Student: The target is an HPF/RaiA family ribosome-associated protein from Pseudomonadota: MLIEVRTAGTTSGEQSFAEVKAEVHAALDQYGDRLRRIDVHLSDAAGRKSGHDDKSCMIEARRDGCEPIVVTHLDSTMEKAIHGAIHDLKRSVQSALGKEAARDQRRDHH

The starting antibody Fv is: VH: QVQLQESGPGLVKPSETLSLTCTVSGFSESDYEDHWVRQAPGKGLEWLGVIYSDGYTNYNTPFTSRLTISVDTSKNQFSLKLSSVTAADTAVYYCARTTVIMDSHWGQGTLVTVSS VL: EIVLTQSPDFQSVTPKEKVTITCRASQSVNSSLHWYQQKPDQSPKLLIKHADILESGIPSRFSGSGSGTDFTLTINSLEAEDAATYYCQQSKRTPWTFGQGTKLEIK

Tutor: Every structure and outcome we discuss is a computed prediction rather than a measurement.

Student: Numbering each chain sequentially, what does light W96E do?

Tutor: It makes the design less likely to bind, by the model, so the start remains the current lead. Light Trp96 in CDR-L3 rests against target Arg91, while the glutamate variant has no reliable pose. An opposite charge apparently cannot replace that packing.

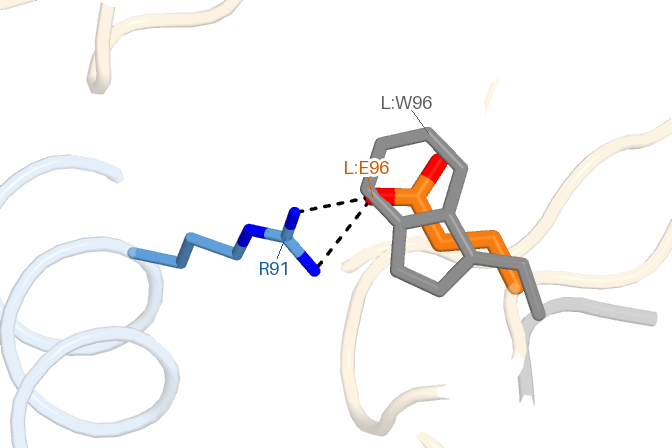
Light W96E near target Arg91, with the old side chain gray, the new one orange and the target blue. These views use one predicted model apiece and draw its polar contacts as dashes; the text follows the consensus of the predictions, so the two can differ.

Student: What about light W96F?

Tutor: The model finds this more likely to bind, and it becomes the current lead. Phenylalanine keeps the contact with target Arg91, although heavy Asn58 and light Thr94 lose hydrogen bonds to target His73. The smaller ring may fit more easily, but the contacts don't explain the gain.

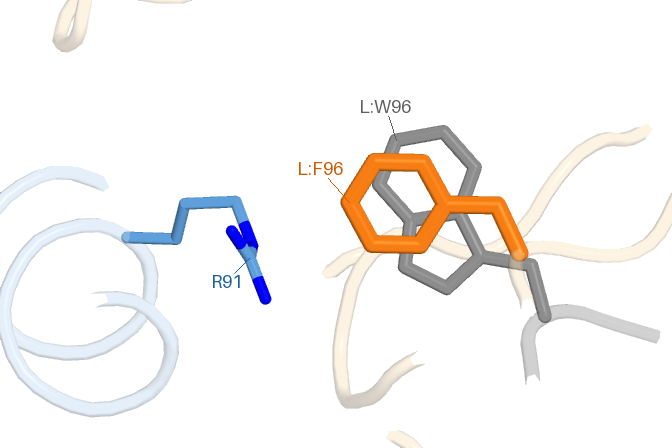
Light W96F beside target Arg91.

Student: How does heavy D54F fare in CDR-H2?

Tutor: Binding is predicted to be far less likely, so aspartate stays. Heavy Asp54 hydrogen-bonds to His87 on a target helix; with phenylalanine, the antibody cannot be placed with confidence. A bulky ring unable to make that bond probably suits this polar spot poorly.

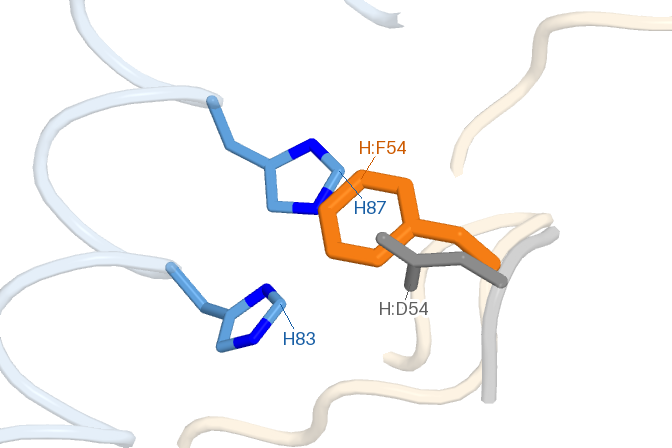
Heavy D54F laid onto the earlier design's pose, with target His83 and His87.

Student: And light S91R in CDR-L3?

Tutor: That variant is much less likely to bind, by the model, and is dropped. Light Ser91 uses its backbone to hydrogen-bond to target Arg91. The change leaves no dependable pose, perhaps because it crowds a long, positive side chain against the target's own arginine.

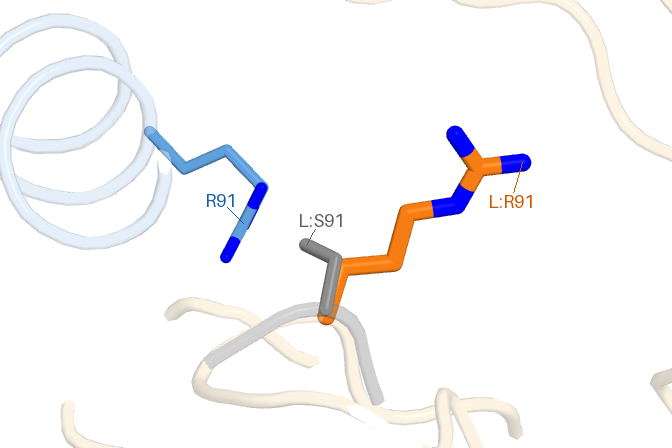
Light S91R with target Arg91.

Student: What happens in the round with heavy V100L?

Tutor: The modelled chance of binding rises, making this the current lead. In CDR-H3, valine only grazes target Tyr31 and Gln94, whereas leucine settles against target Lys90 and Gln94. Its extra reach seems useful, since even these polar residues have carbon stretches to pack against.

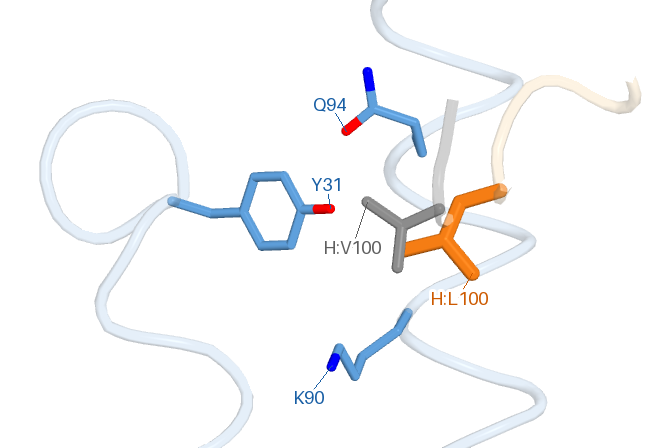
Heavy V100L among target Tyr31, Lys90 and Gln94.

Student: What does heavy Y52D do in CDR-H2?

Tutor: It leaves the design far less likely to bind, by the model, so tyrosine is kept. Heavy Tyr52 lies against target His87 and hydrogen-bonds to target Arg91. Aspartate yields no trustworthy pose, and is presumably too short to do both jobs.

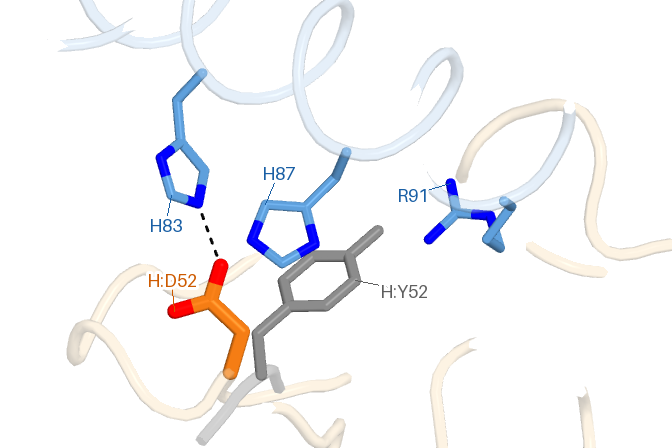
Heavy Y52D with target His83, His87 and Arg91.

Student: And light S32L in CDR-L1?

Tutor: By the model, this design is far more likely to bind, and it takes over as the current lead. Serine has no consistent target contact, but leucine lies along the helix at target Arg91, Ser92 and Ser95. Heavy Leu100 also gains contact with target Arg91. The larger side chain probably fills a gap.

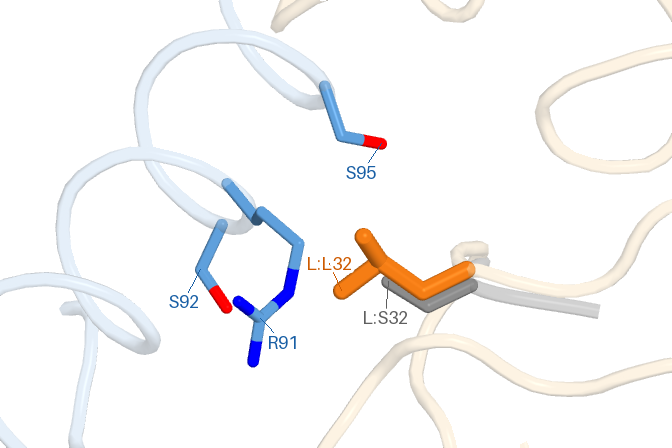
Light S32L with target Arg91, Ser92 and Ser95.

Student: Back in CDR-L3, what about light F96M?

Tutor: The predicted chance of binding is about the same, and the current lead stands. Methionine meets target Arg91 as phenylalanine does, suggesting that a ring is optional. Elsewhere, heavy Tyr56 trades target Asp75 and Lys80 for Glu79, and light Arg93 gains a hydrogen bond to the backbone of target Thr72.

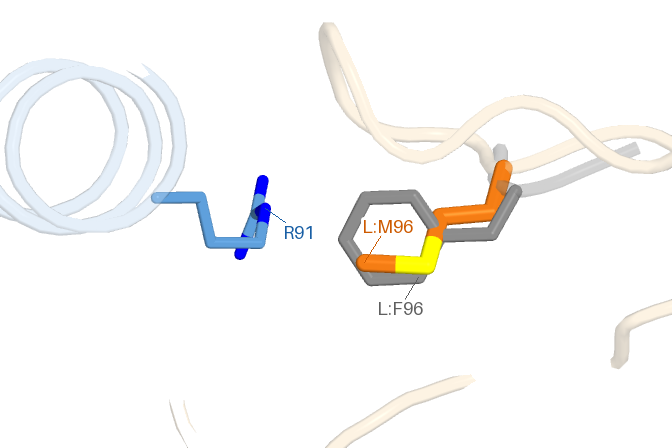
Light F96M beside target Arg91.

Student: And light F96L?

Tutor: It comes out roughly level in the model, so phenylalanine stays. Leucine only brushes target Arg91, with the same shifts at heavy Tyr56 and light Arg93 as in the methionine round. Looser packing seems tolerable here with a nonpolar side chain.

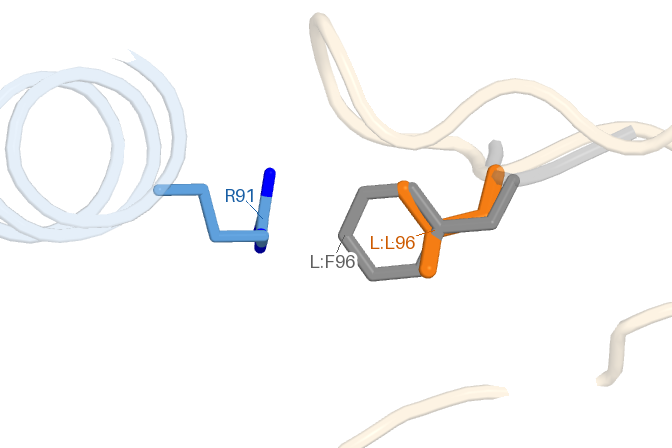
Light F96L beside target Arg91.

Student: How does light R93N compare, in the same loop?

Tutor: It is about as likely to bind, by the model, and is not carried forward. Light Arg93 skims target Thr72, Asp88 and Arg91, while asparagine hydrogen-bonds to target Asp88 and the backbone of Thr72. Those bonds may merely replace ones made with water.

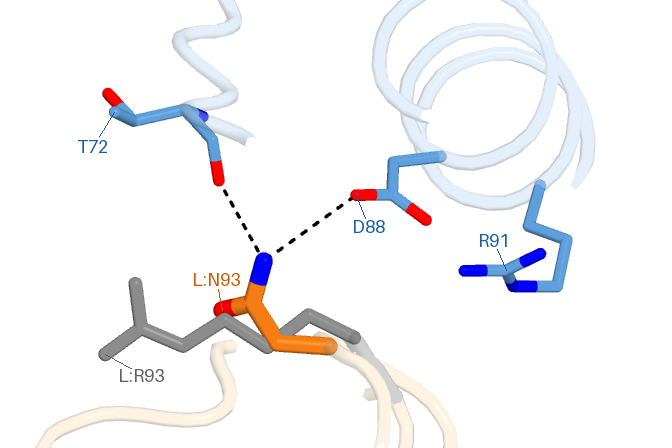
Light R93N with target Thr72, Asp88 and Arg91.

Student: What about its neighbour, with light T94D?

Tutor: Binding becomes far less likely in the model, so threonine remains. Light Thr94 only just reaches target His73. Aspartate forms a salt bridge with target Arg91 but sits close to target Asp88, and that repulsion plausibly outweighs the bridge. Heavy Tyr56 also loses contact with target Asp75 and Gly84, and heavy Asn58 loses the bond to target His73 that it makes in the current lead.

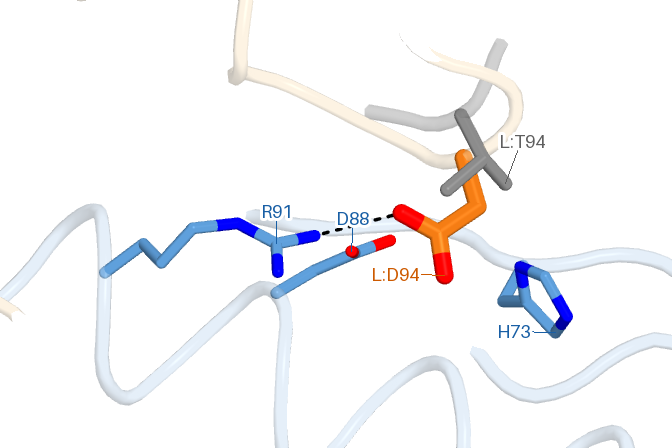
Light T94D with target His73, Asp88 and Arg91.

Student: What comes of light L32D?

Tutor: The model rates it less likely to bind, and leucine stays. Aspartate hydrogen-bonds to target Ser95, as light Ser31's CDR-L2 neighbour, light His50, now does too, but leucine's packing along the helix disappears. Heavy Tyr52 loses its bond to target Arg91, and heavy Tyr56 its contacts with target Asp75 and Gly84. Covering this patch seems worth more than the added polar bonds.

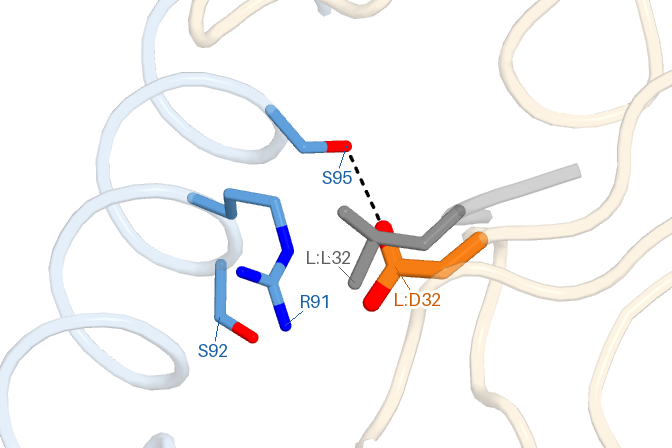
Light L32D with target Arg91, Ser92 and Ser95.

Student: And light H50N?

Tutor: The predicted likelihood of binding hardly moves, so histidine is retained. Asparagine preserves the packing against target Ser95 and the backbone hydrogen bond to target Lys99, adding a bond to the former while losing packing against the latter. Target Arg91 also loses its bond to heavy Tyr52 and its contact with heavy Leu100. The gains and losses may balance.

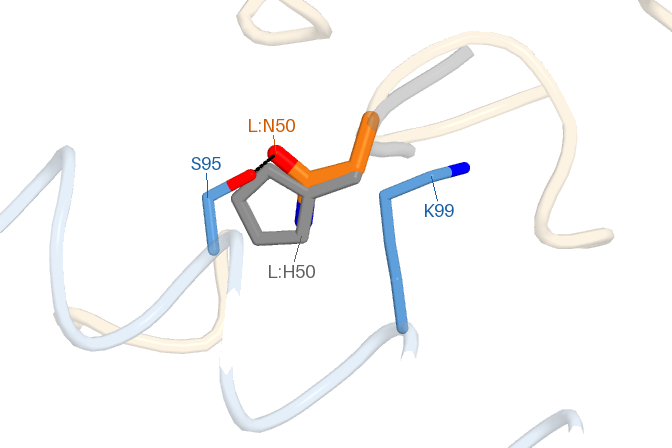
Light H50N with target Ser95 and Lys99.

Student: How does the round with heavy Y56W go?

Tutor: It is essentially a tie in the model, leaving the current lead in place. This CDR-H2 tyrosine hydrogen-bonds to target His73, Asp75 and the Lys80 backbone, and rests on target Lys80, His83 and Gly84. Tryptophan covers target Glu79, Lys80 and His83 and bonds to that histidine, while heavy Tyr52 loses its bond to target Arg91. Either large aromatic appears to serve.

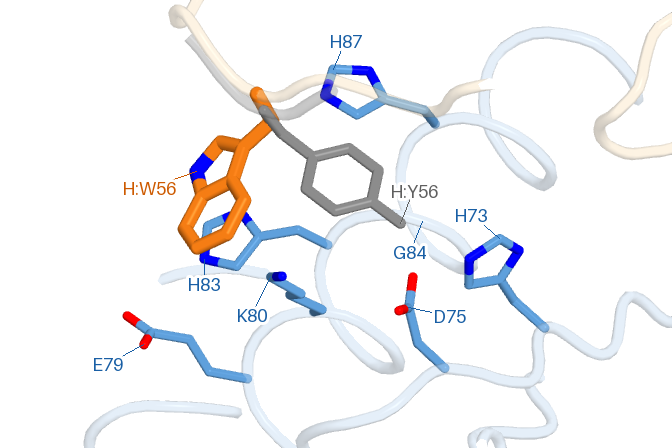
Heavy Y56W with target residues including His73, Asp75, Glu79, Lys80 and His83.

Student: What about light S31A in CDR-L1?

Tutor: It is neither clearly more nor less likely to bind, by the model, so serine stays. Both side chains sit against target Lys99, which suggests that the hydroxyl contributes little.

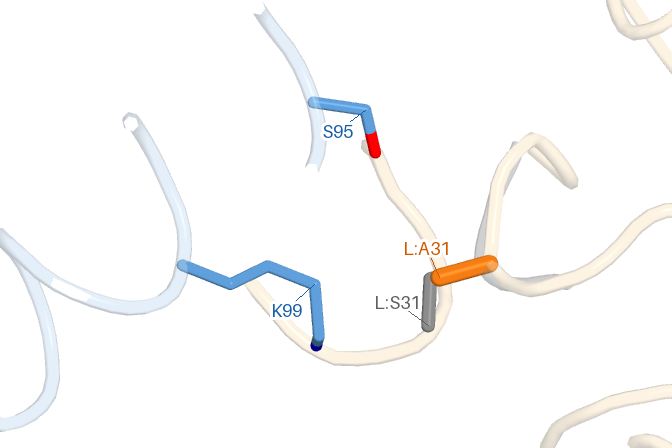
Light S31A with target Ser95 and Lys99.

Student: Which design ranks highest overall?

Tutor: The one carrying light W96F, heavy V100L and light S32L. By the model, it is far more likely to bind than the start, and its interface is confidently predicted.

Its sequence is: VH: QVQLQESGPGLVKPSETLSLTCTVSGFSESDYEDHWVRQAPGKGLEWLGVIYSDGYTNYNTPFTSRLTISVDTSKNQFSLKLSSVTAADTAVYYCARTTLIMDSHWGQGTLVTVSS VL: EIVLTQSPDFQSVTPKEKVTITCRASQSVNSLLHWYQQKPDQSPKLLIKHADILESGIPSRFSGSGSGTDFTLTINSLEAEDAATYYCQQSKRTPFTFGQGTKLEIK

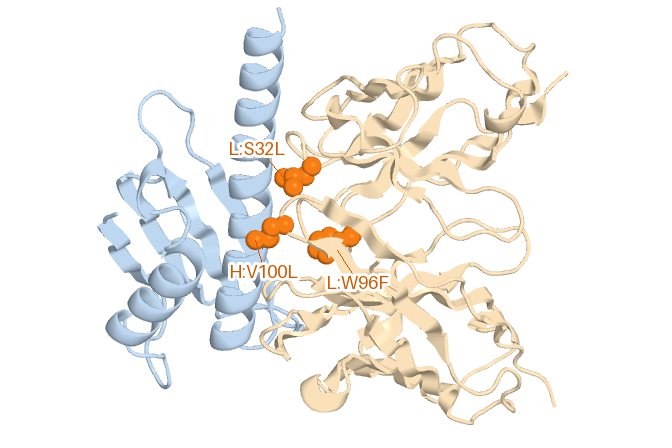
The whole final complex, with the target pale blue, the binder pale orange and side chains that differ from the start as orange spheres.

Student: So what does this target want from a binder?

Tutor: The predictions favor nonpolar packing around target Arg91 and along its helix: leucine at light 32 and heavy 100, and phenylalanine, methionine or leucine at light 96. They also favor keeping heavy Tyr52 and Asp54 against target His87, the small light Ser91 beside target Arg91, and a large aromatic at heavy 56. Light 31, 50 and 93 tolerate the alternatives tried.

Modelled salt bridges join heavy Asp31 to target Lys90, heavy Glu33 to target Arg91, and light Asp52 to target Lys99, though no round tests them. Despite those positive target residues, the predictions disfavor acids at heavy 52 and light 32, 94 and 96, where they replace packing side chains or approach target Asp88. They likewise favor avoiding arginine at light 91 and phenylalanine at heavy 54.